The target is an ATP-binding region ATPase domain protein from Desulfocurvibacter africanus.

Target sequence: MEEYFLRTMAAPHQARKLSKTAVFLLRQYLLDEELLHDIDLALCEACFNVVMHAYPDGRLGDVEITVRLEPEGFVELRVADWGRGLDWERVRFENPGASAESGRGLFILRKLADALEYGSAEGKNQVVIRKNIGSSAWKNSA

Starting minibinder: MYRIRIRITSKEVDGDTIKEYIQEIQFIVSDDDEEKINKFISQLKEEYVVSENDSIEIEMEEID

The predicted pose of the binder on its target:
């Protein structure tokens, strides 16, 4: 099992570079470009939610992507912040006019993930997805 | 075992100002995985995640 921690300031360009680094790392283990594209989109949306919502009023803070992978088994992706916790129901209510877009990030993650969890504990907020990946989709890099 | 910390310092233009940002990557390796670290860094440079104005610092810390 391999585990990587990627962290930067929660700013638009920096968060995008972080998500691209995570996808680049996954590309070293995975053959499936369509899956990598879906992961790229999902991580981008999750990181964007942190940038836009975790640190209000000009507050500075970080975003972290954790990549865990078991070759020929699964990938687990975590996107974390240390800002205010998101009340998913409040977020929906605060954007009543944003049709499907208000839930776009979570929808994309849900479509990708075999398991999805999100919540807050001890000042850390995170969304966690796991994707089971058949052995044939893994690079033989050992 | 060693904890590897890679710090990438980048510069962004903000109007007339240049701001510096830090991206940090951490993972754990055994003593024999120096090749993995060098390959990871080389590929980061090839994929343009690291620009020519960025600097990269690598730290190793024994954790056993």
């Amino acid at each position: 099992m391999e585990e990587y921690f990627l962290r930067t300031m929660a700013a638009p360009h920096q968060a995008r570079k972080l998500s691209k680094t995570a996808v680049f790392l996954l590309r070293q283990y995975l053959l499936d470009e369509e899956l990598l594209h879906d992961i790229d989109l999902a991580l981008c949306e999750a990181c964007f939610n942190v940038v836009m919502h975790a640190y209000p009023d000009g507050r500075l803070g970080d975003v972290e992507i954790t990549v865990r992978l078991e070759p020929e088994g699964f990938v687990e992706l975590r996107v974390a912040d240390w800002g205010r916790g998101l009340d998913w129901e409040r977020v929906r209510f605060e954007n009543p006019g944003a049709s499907a877009e208000s839930g776009r990030g979570l929808f994309i993650l849900r479509k990708l993930a075999d398991a999805l969890e999100y919540g807050s504990a001890e000042g850390k907020n995170q969304v966690v997805i796991r994707k089971n990946i058949g052995s044939s989709a893994w690079k033989n890099s050992a | 075992m060693y904890r590897i910390r890679i710090r990438i310092t980048s510069k962004e233009v903000d109007g007339d100002t240049i701001k510096e940002y830090i991206q940090e990557i951490q993972f754990i390796v055994s003593d024999d995985d120096e090749e993995k670290i060098n390959k990871f860094i080389s590929q980061l440079k090839e994929e343009y995640v690291v620009s020519e104005n960025d600097s990269i610092e690598i730290e190793m810390e024994e954790i056993d």

All structures and outcomes below reflect how a computer model sees the interface, and none was measured experimentally.

The first trial, I25W, is predicted to bind far worse than the starting design. Binder I25, on the second strand, rests against target L6 and T21, whereas the tryptophan variant cannot be placed reliably on the target. The indole ring is probably too bulky for this space.

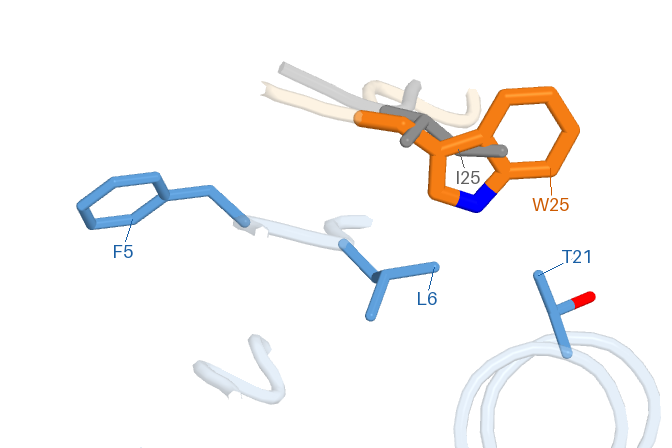
I25W near target F5, L6 and T21, with the old side chain gray, the new one orange and target residues blue. Dashes in these pictures mark polar contacts in a single prediction; only those that persist from model to model count as bonds in the text.

In trial 2, V49I is expected to help. The loop valine only grazes target K17 and T21, while isoleucine reaches K20, T21 and F24 on the target helix. Its extra carbon appears to improve nonpolar contact enough to offset lost polar interactions elsewhere, including the salt bridge from binder D54 to target K17. This variant becomes the working design.

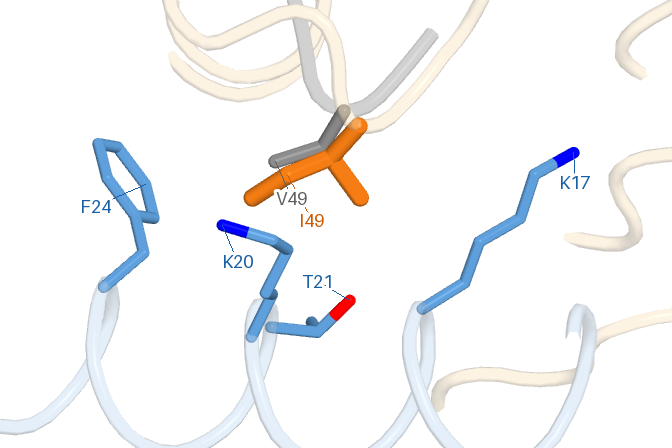
V49I with target K17, K20, T21 and F24.

Trial 3 combines Y21F/F40R/L44I/I49V and is predicted to bind worse. On the binder helix, R40 trades nonpolar contact with target F24 and L25 for hydrogen bonds to Y4 and Y29, and I44 shifts from F24 to L25. Binder F21 loses target A11, and V49 makes no lasting contact. Reduced coverage of target F24 may be responsible, though the effects cannot be separated.

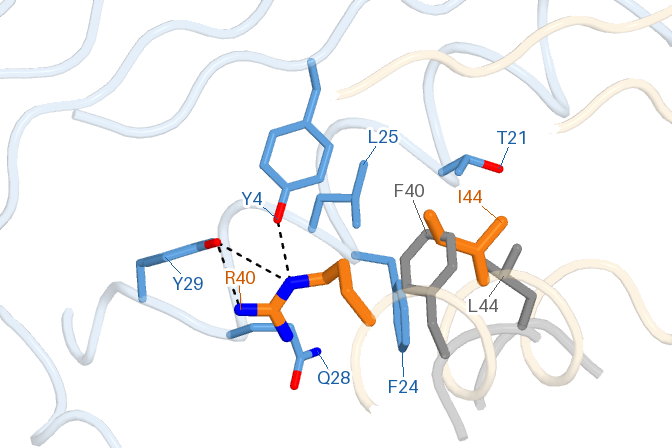
F40R and L44I with target Y4, T21, F24, L25, Q28 and Y29.

L44I alone, in trial 4, is expected to hurt greatly. Leucine lies against target F24, but isoleucine only brushes T21. The two are equal in size, so branching close to the backbone probably suits this helical position poorly.

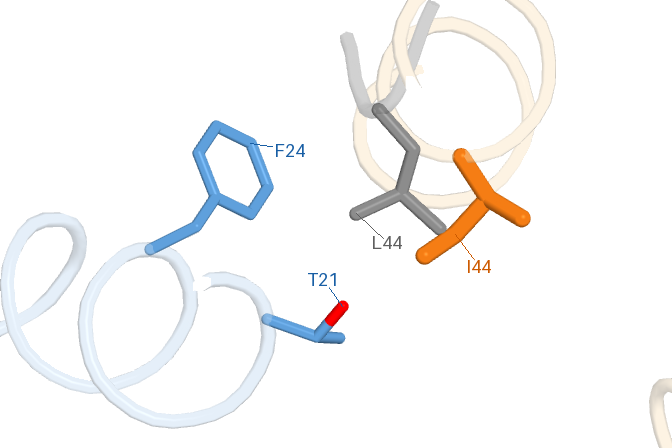
L44I with target T21 and F24.

With E12H/E20M/E24L/Q26W, trial 5 is predicted to bind far worse and yields no dependable complex. In the working design, binder E12 hydrogen-bonds to target H13 and Q14, E20 has no stable contact, and E24 and Q26 pair through their backbones with target R7 and F5. Tryptophan might crowd this strand pairing, but no one substitution can be blamed.

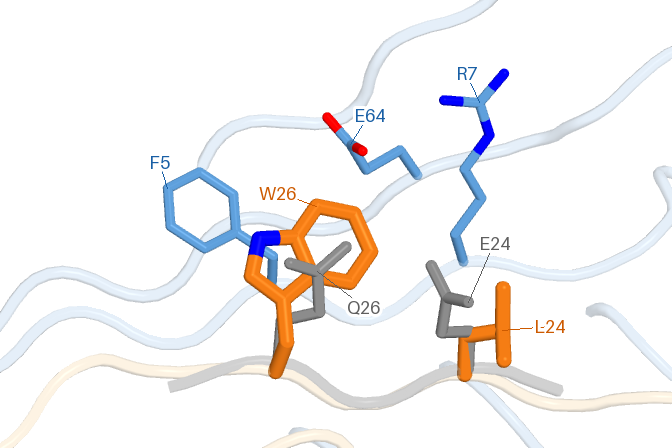
Q26W and E24L with target F5, R7 and E64.

Q23L, in trial 6, is predicted to bind better and is carried forward. The strand glutamine contacts target L18 and hydrogen-bonds to T21, whereas leucine sits lightly among R7, T8, K17, L18 and T21. Neighboring binder I25 gains contact with target T21, while I49 loses F24. A nonpolar side chain may be easier to bury here, although leucine's light contacts explain little by themselves.

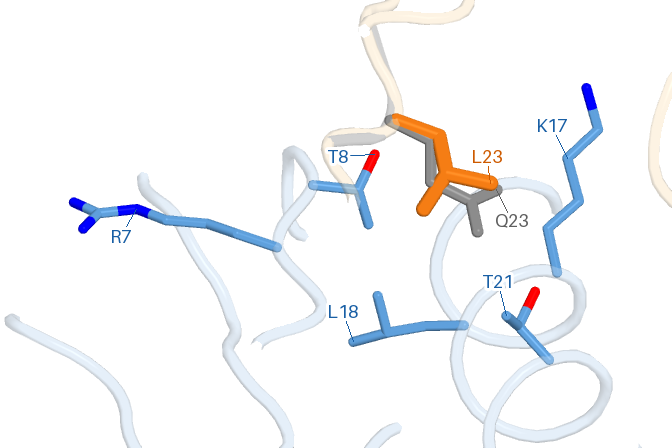
Q23L with target R7, T8, K17, L18 and T21.

Trial 7 introduces Q26T/F27E/E47D/I49M, which is expected to hurt severely. No reliable binding arrangement emerges. The original binder residues all touch the target: Q26 at F5, F27 at Y4, E47 at F24, and I49 at K20 and T21. Replacing an aromatic ring with a charge is one plausible cost among several.

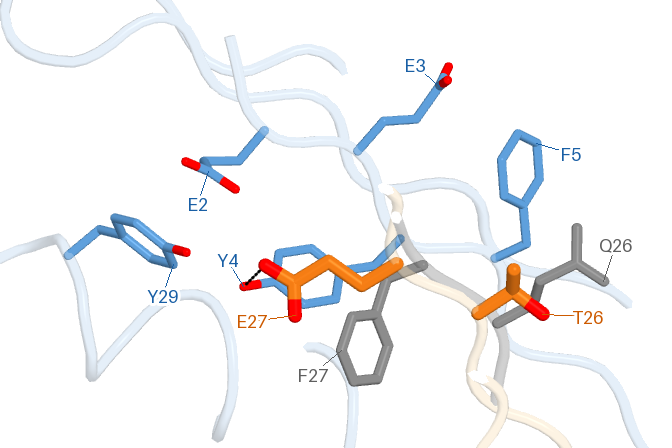
F27E and Q26T with target E2, E3, Y4, F5 and Y29.

For I22M/Q26N/F27M/F40L in trial 8, predicted binding is much worse. The three strand positions keep their contacts with target T8, F5 and Y4. Binder L40, however, gives up target F24 and L25 and merely skims Q28, and I49 loses K20 and T21. The damage seems to lie along the target helix, although F40L is not tested alone.

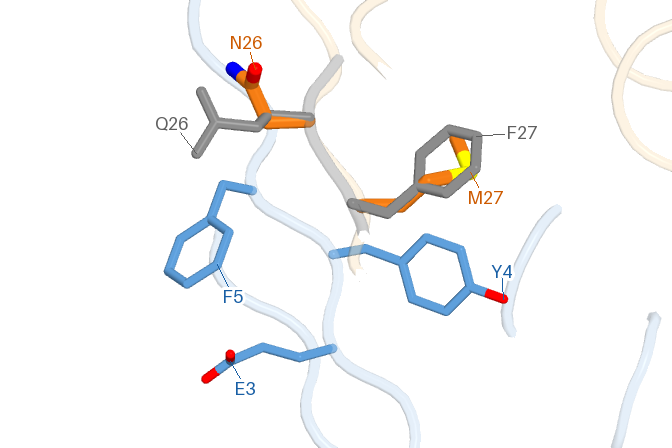
Q26N and F27M with target E3, Y4 and F5.

E47A, in trial 9, leaves predicted binding about the same and is not kept. Alanine on the binder helix touches target F24 just as glutamate does, and binder I49 regains that ring. The carboxylate therefore appears dispensable.

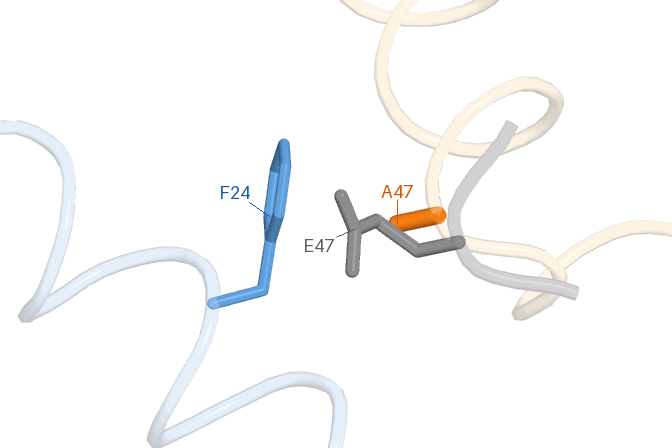
E47A with target F24.

Trial 10, I22T/E24Y/F27W/Q43M, is predicted to bind far worse. Binder T22 and Y24 preserve the backbone bonds to target T8 and R7, M43 still meets F24, and W27 adds hydrogen bonds to E2 and Y4. Elsewhere, binder I25 loses target T21 and L44 loses F24. The new polar contacts may not compensate for this looser nonpolar fit.

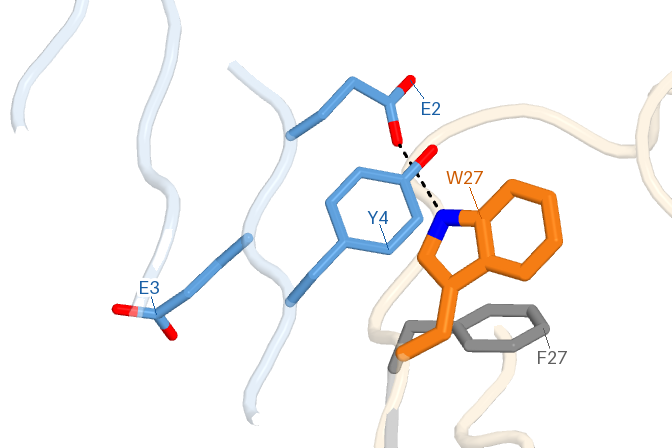
F27W with target E2, E3 and Y4.

In trial 11, E12W/Y21W/I22T/L23R is expected to hurt badly, and the binder's position becomes uncertain. The substitutions remove the side chain of binder E12, which hydrogen-bonds to target H13 and Q14, and enlarge Y21, which lies against target M9, A11 and Q14. They also put a positive charge near target R7 and K17. Crowding and repulsion are both possible causes.

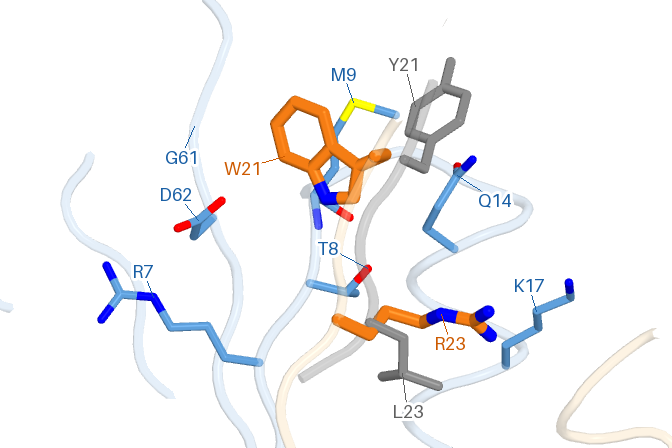
Y21W and L23R with target R7, T8, M9, Q14, K17, G61 and D62.

Predicted binding is also far worse for I22R/E24R/F40A/I49M in trial 12, which gives no trustworthy complex. The arginines fall on the stretch that pairs with target R7 and T8, where they may be repelled by R7. Alanine removes the ring covering target F24 and L25, and methionine replaces the isoleucine at target K20 and T21. Their separate effects are unresolved.

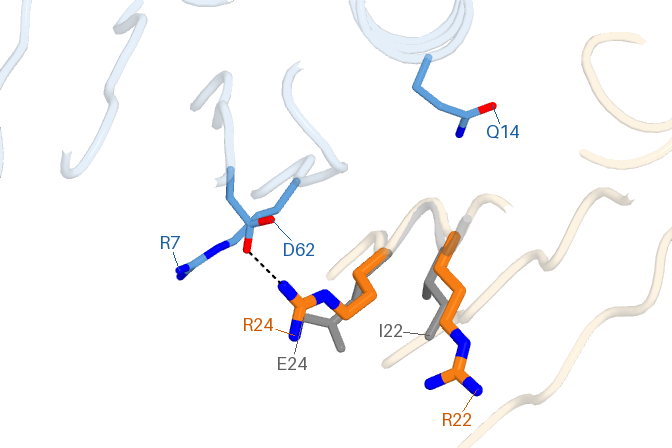
E24R and I22R with target R7, Q14 and D62.

F27Q, in trial 13, is expected to hurt. Glutamine still touches target Y4 and adds hydrogen bonds to E2 and Y4, while binder I49 loses target T21. Phenylalanine's nonpolar ring seems a better partner for the tyrosine than a polar amide.

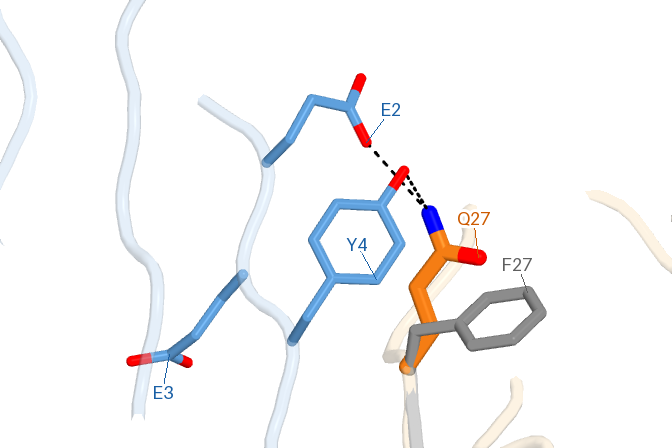
F27Q with target E2, E3 and Y4.

Trial 14 tests E24T, which is expected to make little difference and is not retained. Threonine keeps the backbone pairing with target R7, and binder L23 gains contact with T8. Such pairing needs no particular side chain, which may explain the tolerance.

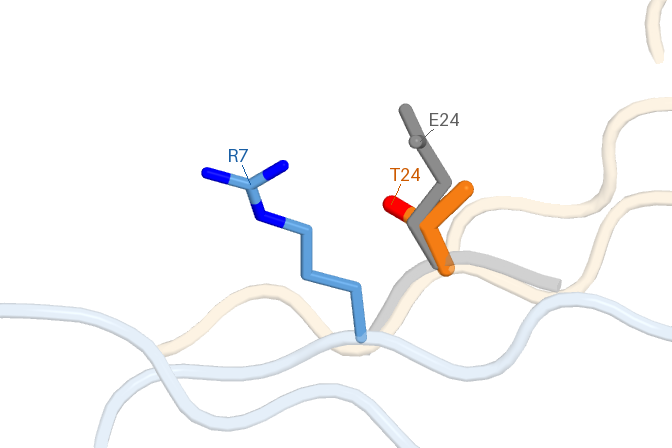
E24T with target R7.

With I49M alone, trial 15 is predicted to bind worse. Isoleucine rests against target K20 and T21, but methionine holds no consistent contact, and binder E12 loses its hydrogen bond to target Q14. Taken with the valine result, this suggests that the position needs both enough reach and a compact, branched shape.

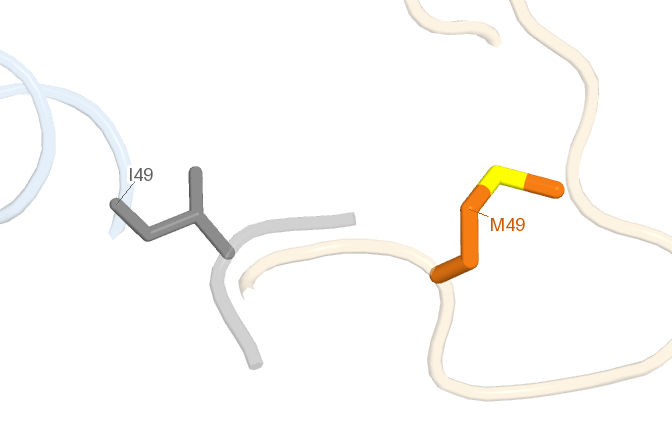
I49M with the old binder laid onto the new pose, and no target residue close enough to draw.

L23I, in trial 16, is expected to hurt. Isoleucine settles against target K17 in place of leucine's light, distributed contacts, and binder I25 and I49 both lose target T21. The altered branching probably disturbs how these neighbors sit, so nonpolar character alone seems insufficient.

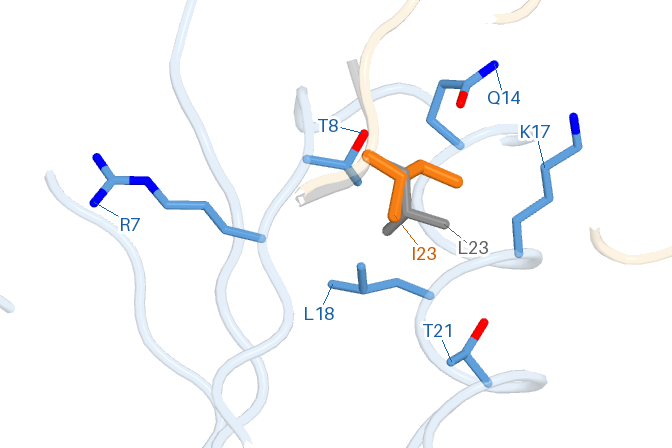
L23I with target R7, T8, Q14, K17, L18 and T21.

Trial 17 combines D14P/E24T/S51E/M60V, is predicted to bind better, and becomes the working design. Binder positions 14 and 60 have no lasting target contact before or after, and T24 keeps its pairing with target R7. Loop residue S51 also lacks a stable contact, but E51 hydrogen-bonds to target H13 and forms a salt bridge with K17. Target K17 also gains a salt bridge from binder D54 and a backbone hydrogen bond with I49, while binder E12 loses its hydrogen bond to H13. Since E24T alone is neutral, charge pairing by S51E is the likeliest explanation, though it is not isolated.

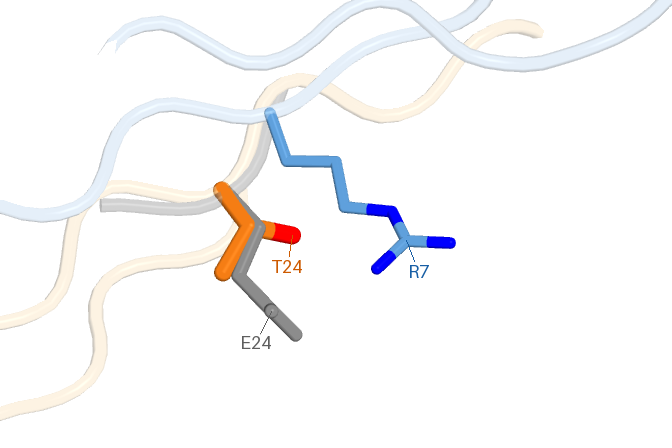
E24T with target R7.

This design is the best overall, carrying D14P/Q23L/E24T/V49I/S51E/M60V. Its interface is modelled with confidence, and it is predicted to bind far better than the starting design.

Final sequence: MYRIRIRITSKEVPGDTIKEYILTIQFIVSDDDEEKINKFISQLKEEYIVEENDSIEIEVEEID

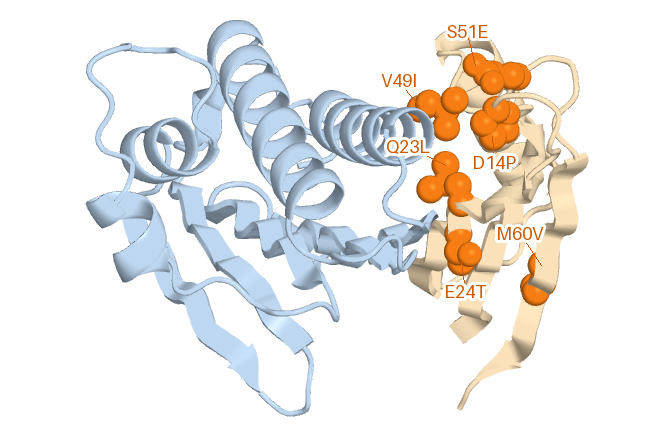
The final complex, with the target pale blue, the binder pale orange and side chains that differ from the start as orange spheres.

Against this target, the predictions favor a binder strand whose positions 22, 24 and 26 hydrogen-bond through the backbone to target T8, R7 and F5. Position 24 accepts either glutamate or threonine. The intervening side chains do best as leucine at 23, isoleucine at 25 and phenylalanine at 27, with Y21 covering target M9, A11 and Q14.

Along the target helix, the predictions favor nonpolar coverage of F24 by binder F40 and L44, and isoleucine at 49 against target K20 and T21. Position 47 tolerates alanine. Acidic residues at binder 51 and 54 appear to suit target K17. The changes to avoid are tryptophan at 25, glutamine at 27, isoleucine at 23 or 44, and valine or methionine at 49. Extra hydrogen bonds are not expected to make up for a poorer nonpolar fit.